# Fitting a nanobody to a BrnT family toxin

How can a binder cover greasy side chains while satisfying the charges around them? This site on a BrnT family toxin from a Deltaproteobacteria bacterium offers strands bearing aromatic and aliphatic residues, bordered by arginines, histidines and a glutamate. Burying nonpolar surface usually pays, but polar groups that lose their water need new partners.

Target sequence: MRFRELEAEWDDDNIEHIARHGVTPEEVEEIVYEDCYPSWIVRGRRRGIKETRWTVFGQTCAGRYLIAVIAPYTQRGVWRAVTARDMEHHTRRRYQQWRRS

Starting nanobody: QVQLQESGGGLEQPGGSLRLSCATSGVSDDVLFIGWYRQAPGKQRELVATFFGGIIIDYADFVEGRFTISRDNAKNTVYLQMNGLRPEDTAVYYCHALLLDDETDELKDYWGQGTQVTVSS

All structures and binding effects described here are computed, and none has been measured. Numbering is sequential along each chain, with no antibody scheme. Substitutions are always in the binder, and each design is built from and compared with the running best, initially the starting nanobody.

## 1. Asp109Trp

In CDR3, Asp109 forms a salt bridge with target Arg85 but sits near the like charge of target Glu88. Tryptophan is predicted to be tolerated, leaving the running best unchanged. It lies against Glu88 and hydrogen-bonds to it, perhaps offsetting the lost bridge.

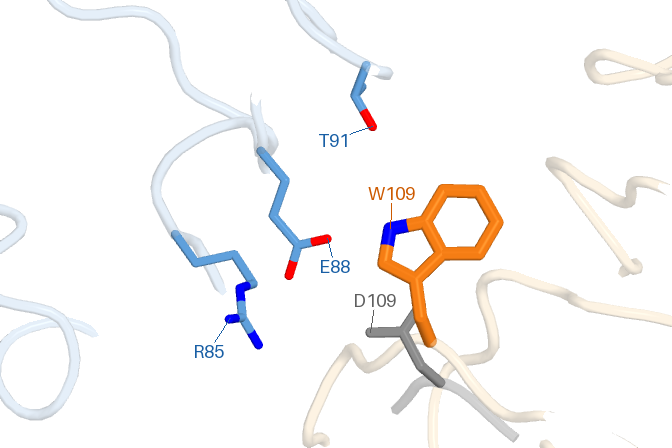
Asp109Trp near Arg85, Glu88 and Thr91, with the old side chain gray, the new one orange and target residues blue. The close-ups each come from a single predicted structure, whose polar contacts are dashed; some don't hold up in repeat predictions, and the text doesn't count them.

## 2. Phe52Tyr, Asp102Glu, Leu107Asp, Asp109Ser

Phe52 in CDR2 rests against target Trp40 and Arg94, while Asp102 and Asp109 pair with target Arg53 and Arg85. Leu107 covers target Ile67, Val69 and Thr83, its backbone bonding to Arg85. The design scores far below the running best. No reliable binding arrangement emerges; burying a charge at 107 is a plausible cause, though not an isolated one.

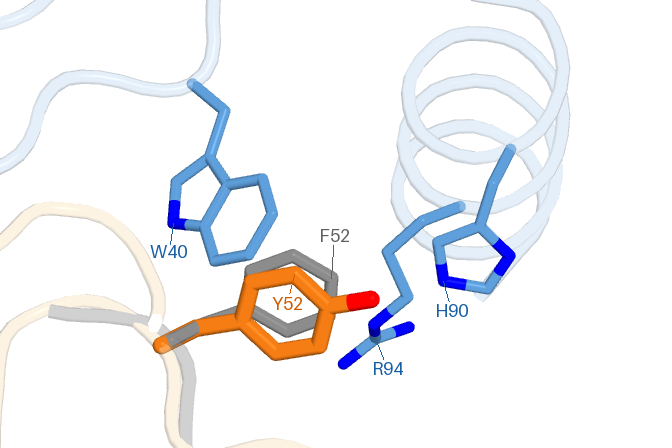
Phe52Tyr, laid onto the earlier design's pose, beside target Trp40, His90 and Arg94.

## 3. Asp30Trp, Phe33Trp, Leu100Gln, Asp109Trp

In CDR1, Asp30 bonds to the backbone of target Arg45 and Phe33 meets target Phe57. Leu100 in CDR3 touches target Arg53 and Val82, and Asp109 pairs with Arg85. Together the substitutions are predicted to be damaging.

Trp30 has no lasting partner, Trp33 moves to target His90, Thr91 and Arg94, Gln100 bonds to Arg53, and Trp109 meets Glu88 and His90. Binder Asp105 also loses its backbone hydrogen bonds, so the cost may be spread over both loops.

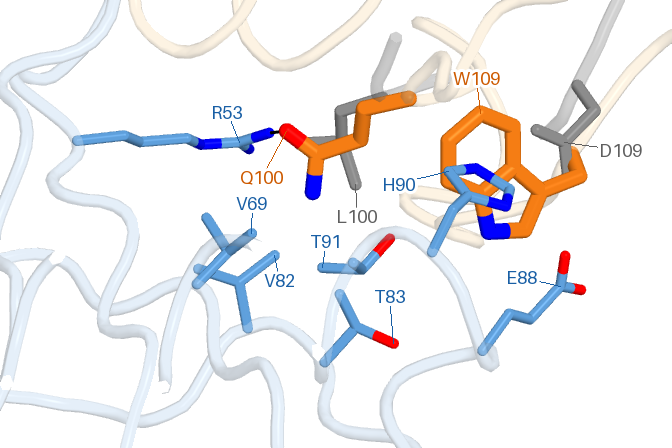
Leu100Gln and Asp109Trp with target Arg53, Val69, Val82, Glu88 and His90.

## 4. Ile56Trp, Glu106Thr, Leu107Thr, Asp109Lys

Ile56 in CDR2 grazes target Trp40, and Glu106 lies against target His17 and His21, hydrogen-bonding to His21 and Thr83. Leu107 and Asp109 hold their starting contacts. This combination falls far below the running best, with no dependable modelled complex. Shortening 106 and 107 could loosen CDR3, and Lys109 could repel target Arg85.

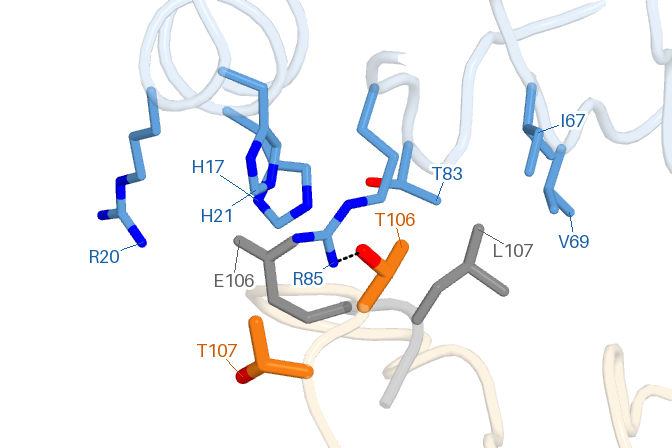
Glu106Thr and Leu107Thr with target His17, His21, Ile67, Val69 and Thr83.

## 5. Thr104Glu, Asp109Asn

Thr104 in CDR3 only brushes target His17, while Asp109 lies between attraction to Arg85 and repulsion from Glu88. The pair is predicted to be advantageous and becomes the running best.

Glu104 remains peripheral, and Asn109 hydrogen-bonds to Glu88. A neutral donor may suit this spot, but tryptophan also bonded there without a gain, and Glu104 may contribute through its charge.

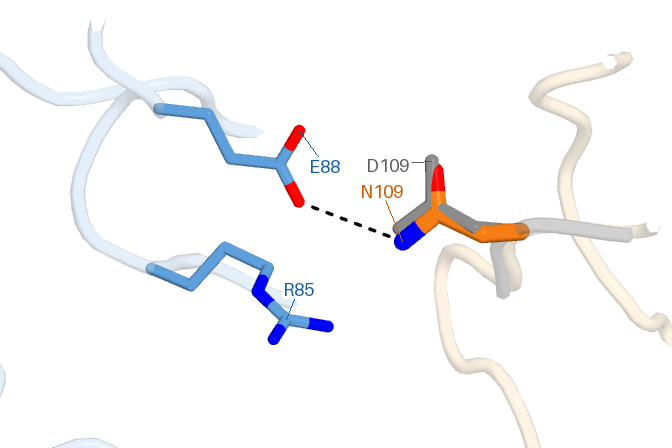
Asp109Asn beside target Arg85 and Glu88.

## 6. Asp105Phe, Leu107Asn

Asp105 in CDR3 touches target Val82 and bonds through its backbone to His17; Leu107 covers target Ile67 and Val69. The predicted damage is large, and the binder finds no convincing placement. Every polar replacement of Leu107 so far has accompanied such a collapse, suggesting a need for hydrocarbon, although other substitutions were always present.

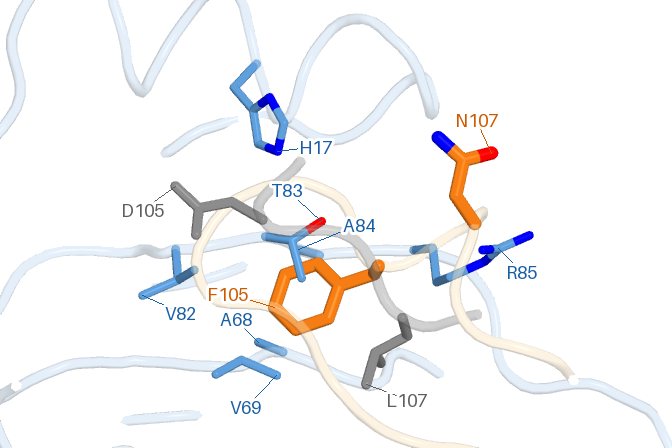
Asp105Phe and Leu107Asn, laid onto the earlier design's pose, near target His17, Val69, Val82 and Arg85.

## 7. Leu32Tyr

Leu32 in CDR1 leans on target Thr55. With tyrosine, the design scores below the running best. Tyr32 keeps that contact, adds a hydrogen bond to Thr55 and reaches target Phe57, so the contacts do not explain the decline.

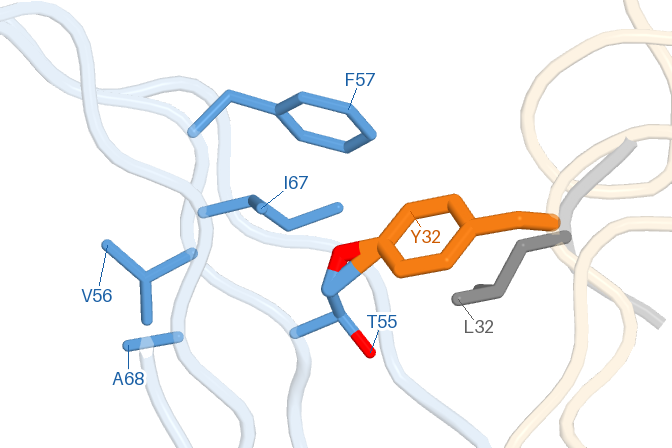
Leu32Tyr beside target Thr55 and Phe57.

## 8. Leu32Asp, Leu100Phe

Leu32 meets target Thr55, and Leu100 sits against target Val69 and Val82. Replacing both is predicted to be severely damaging. Asp32 bonds to Thr55 but gives up the packing, while Phe100 keeps both valines and reaches target Arg46 and Arg53. Binder Phe52 loses target Phe57. Stripping water from Asp32 or accommodating the larger ring could be responsible.

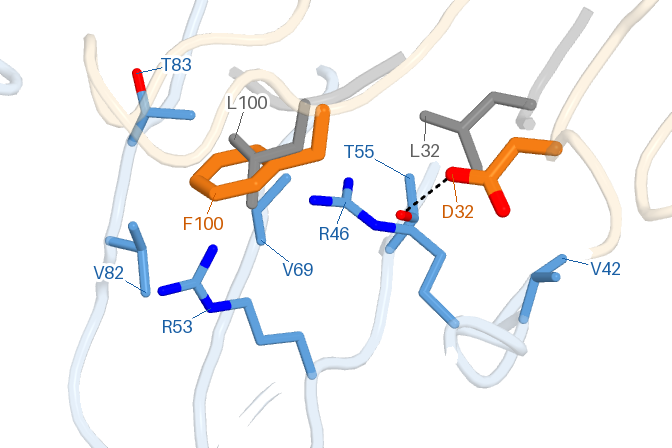
Leu32Asp and Leu100Phe with target Arg46, Arg53, Thr55, Val69 and Val82.

## 9. Asp105Tyr

Asp105 contacts target Val82 and, through its backbone, His17. The tyrosine variant scores below the running best. Both contacts survive and a backbone bond to target Thr83 appears, so the cost may lie in removing negative charge near target Arg53.

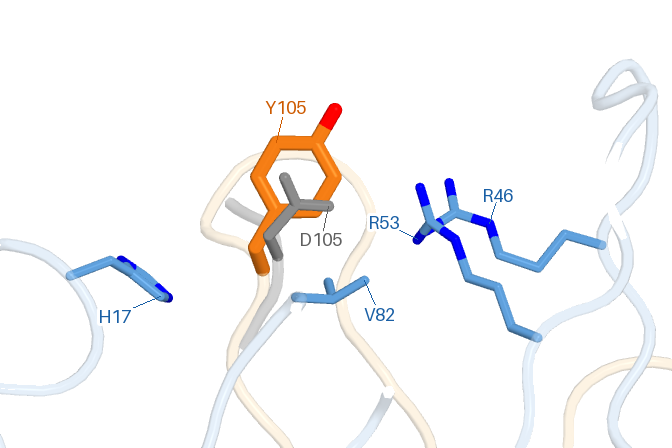
Asp105Tyr among target His17, Arg46, Arg53 and Val82.

## 10. Ile56Met, Leu100Ile

Ile56 now rests against target Trp40, and Leu100 spans Val69 and Val82. These conservative substitutions are predicted to be damaging. Met56 leaves Trp40 and only skims target Arg94, while Ile100 loses Val82. Shape probably matters as well as hydrophobicity at one or both positions.

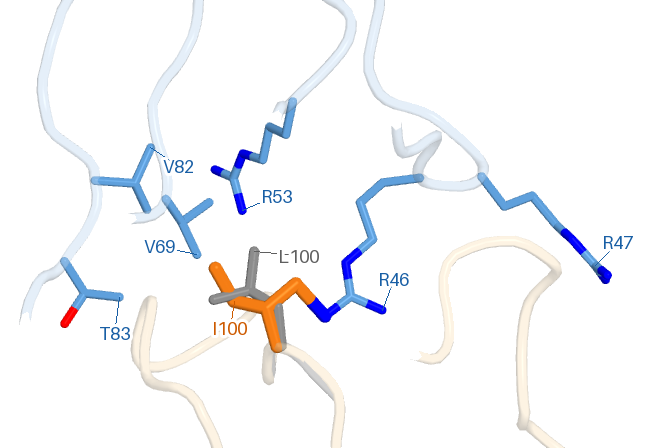
Leu100Ile near target Arg53, Val69 and Val82.

## 11. Tyr59Pro

Tyr59 in CDR2 makes glancing contact with target Arg93. Proline scores below the running best. It has no steady partner, and binder Phe52 and Ile56 lose target Arg94 and Trp40 respectively. Its constrained backbone may displace these neighbours.

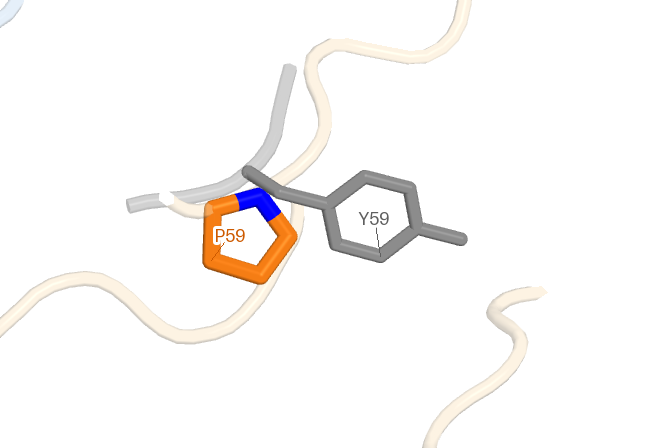
Tyr59Pro, with no target residue close enough to be drawn.

## 12. Asp105Val

Asp105 again starts against target Val82, with its backbone bonded to His17. Valine is predicted to be damaging. It preserves both contacts, as tyrosine did, strengthening the inference that the carboxylate itself is useful.

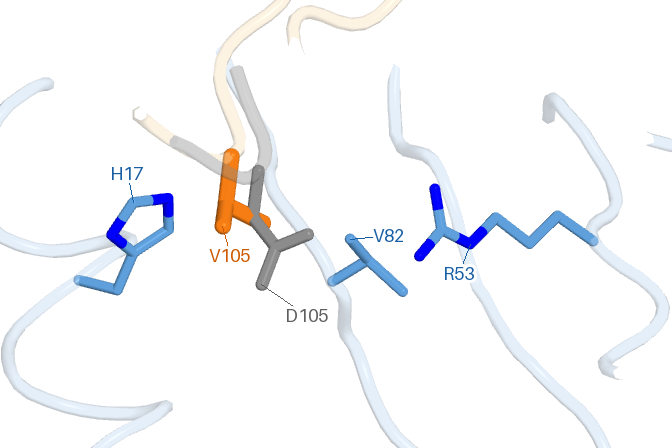
Asp105Val beside target His17, Arg53 and Val82.

## 13. Phe33Arg

Phe33 now contacts target Phe57, His90 and Thr91. Arginine drops the score far below the running best. It trades that packing for a salt bridge with target Glu88, apparently a poor exchange in this setting.

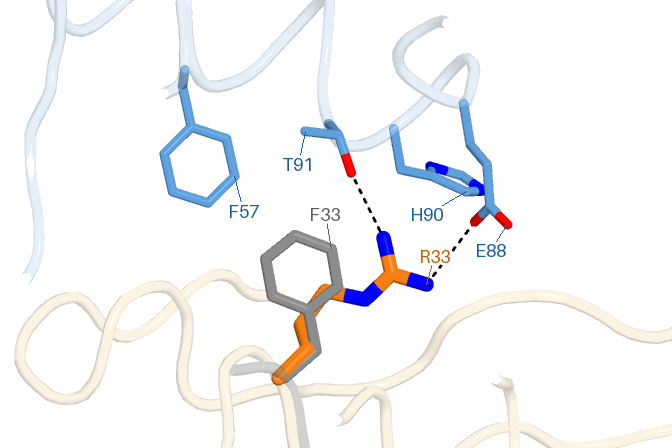
Phe33Arg with target Phe57, Glu88, His90 and Thr91.

## 14. Gly53Leu

Binder Gly53 in CDR2 scarcely reaches target Val42. Leucine is predicted to be advantageous and is carried into the running best. It lies against target Trp40 and Val42, probably burying nonpolar surface that glycine left uncovered.

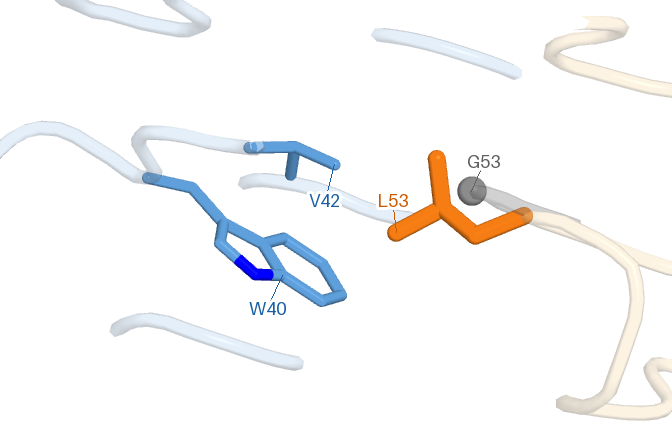
Gly53Leu beside target Trp40 and Val42.

## 15. Phe33Lys

With Leu53 present, Phe33 touches target His90 and Thr91 but no longer Phe57. Lysine scores above the running best and is kept.

Lys33 lies along His90 and hydrogen-bonds to it. Binder Phe52 picks up His90 and Thr91, while Leu53 shifts from Val42 to Phe57. These neighbours may cover what the ring vacates. Arginine was tried without Leu53, so its different outcome could reflect either side chain or background.

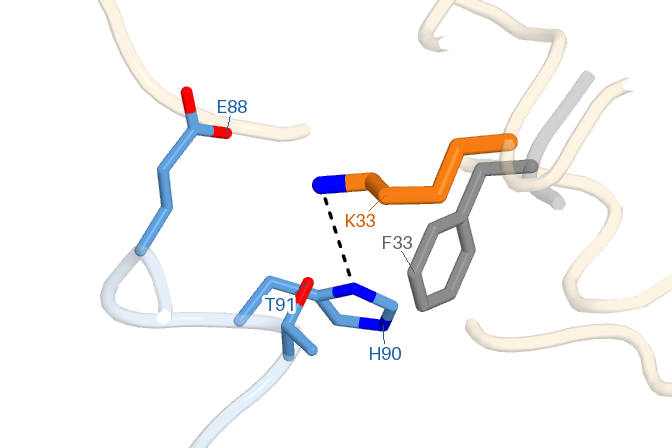
Phe33Lys near target Glu88, His90 and Thr91.

## 16. Asp30Asn, Leu32Tyr, Ile34Leu, Leu98Phe

Asp30 lies along target Gly44, Arg45 and Arg46, bonding to the arginines' backbone, and Leu32 meets Thr55. Ile34 in CDR1 has no steady target partner, while Leu98 in CDR3 grazes target Thr91. The combination is predicted to be advantageous and becomes the running best.

Asn30 keeps the Arg45 backbone bond and touches target Arg47, Tyr32 again engages Thr55 and Phe57, and Leu34 stays out of contact. Phe98 reaches target Ile67, possibly extending the hydrophobic cover. No substitution can take sole credit. Tyr32 was damaging alone, so either its new surroundings suit it or the others outweigh its cost.

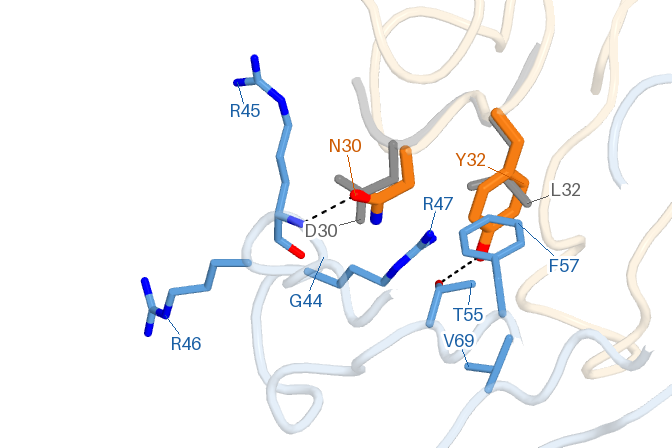
Asp30Asn and Leu32Tyr with target Gly44, Arg45, Arg47, Thr55 and Phe57.

## 17. Asn30Gln

Asn30 touches target Gly44, Arg45 and Arg47 and bonds to the Arg45 backbone. Glutamine scores level with the running best and is not kept. It retains Gly44 and the hydrogen bond, suggesting that the lost arginine packing matters little.

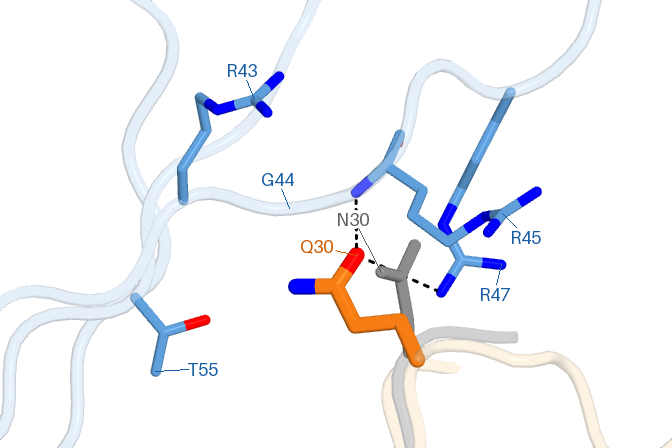
Asn30Gln beside target Gly44, Arg45 and Arg47.

## 18. Asp102Trp

Asp102 in CDR3 now forms salt bridges with target Arg47 and Arg53 and a backbone bond to Lys50. Tryptophan is predicted to be tolerated, and the running best stands. The ring contacts target Arg45, Arg46, Glu51 and Arg53, while binder Glu103 pairs with Arg46, plausibly compensating for the lost bridges.

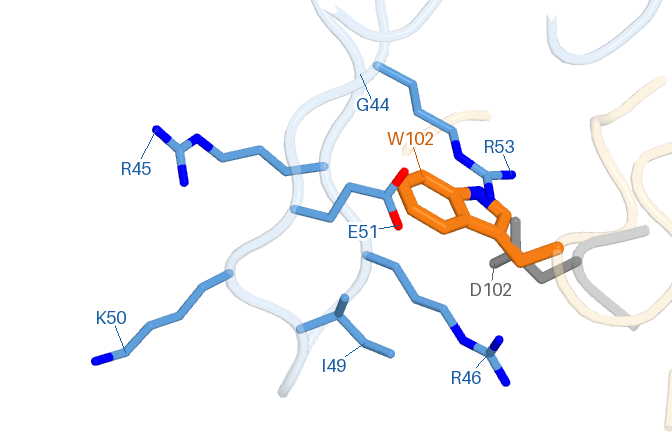
Asp102Trp among target Arg45, Arg46, Glu51 and Arg53.

## 19. Asp102Glu

The same aspartate, paired with target Arg47 and Arg53, is lengthened by a methylene. The score is about unchanged, so Asp102 stays. Glu102 merely rests against Arg47, suggesting that those salt bridges contribute little net stability.

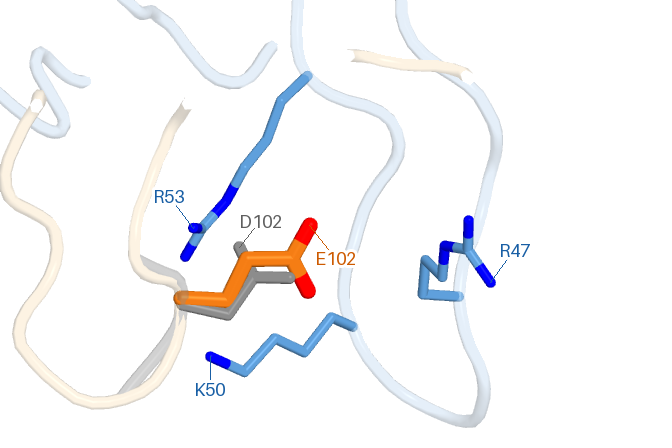
Asp102Glu near target Arg47, Lys50 and Arg53.

## What this target wants from a binder

Design 16 is the overall best, scoring far above the start with a confidently predicted interface. It carries Asp30Asn, Leu32Tyr, Phe33Lys, Ile34Leu, Gly53Leu, Leu98Phe, Thr104Glu and Asp109Asn.

Final nanobody: QVQLQESGGGLEQPGGSLRLSCATSGVSDNVYKLGWYRQAPGKQRELVATFFLGIIIDYADFVEGRFTISRDNAKNTVYLQMNGLRPEDTAVYYCHAFLLDDEEDELKNYWGQGTQVTVSS

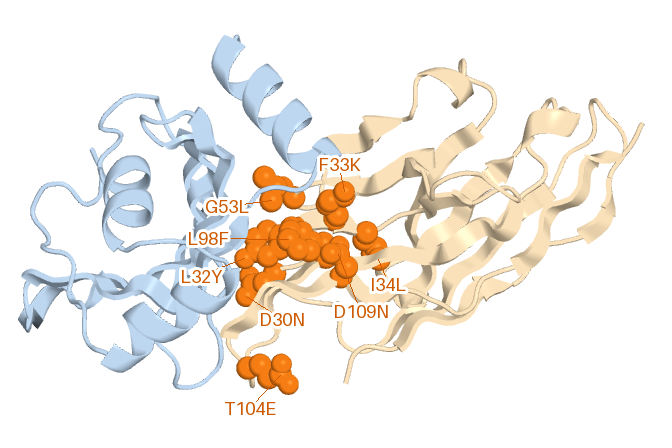
The final complex, with the target pale blue, the binder pale orange and side chains that differ from the start as orange spheres.

The predictions favor well-fitted hydrophobic side chains over the target's strands. Binder Phe52, Leu53 and Ile56 cover the region around Trp40 and Phe57, while Phe98, Leu100 and Leu107 cover that around Ile67 and Val69. Leu53 has the clearest individual support.

Around these patches, they favor binder Asp105 near target Arg53 and, with Leu53 present, Lys33 against target His90. The best design also uses binder Asn30 at the target's Arg45 backbone, Asp58 at Arg94, Glu106 at Arg20 and His21, and Asn109 at Glu88. Position 102 accepts acidic or aromatic side chains, and 30 accepts either amide.

The predictions argue against tyrosine or valine at 105, proline at 59 and, at least without Leu53, arginine at 33. Less directly, they discourage polar residues at 107, aspartate at 32 and reshaping Ile56 or Leu100. An added hydrogen bond or salt bridge is not by itself a sign of stronger predicted binding, especially when it replaces close packing.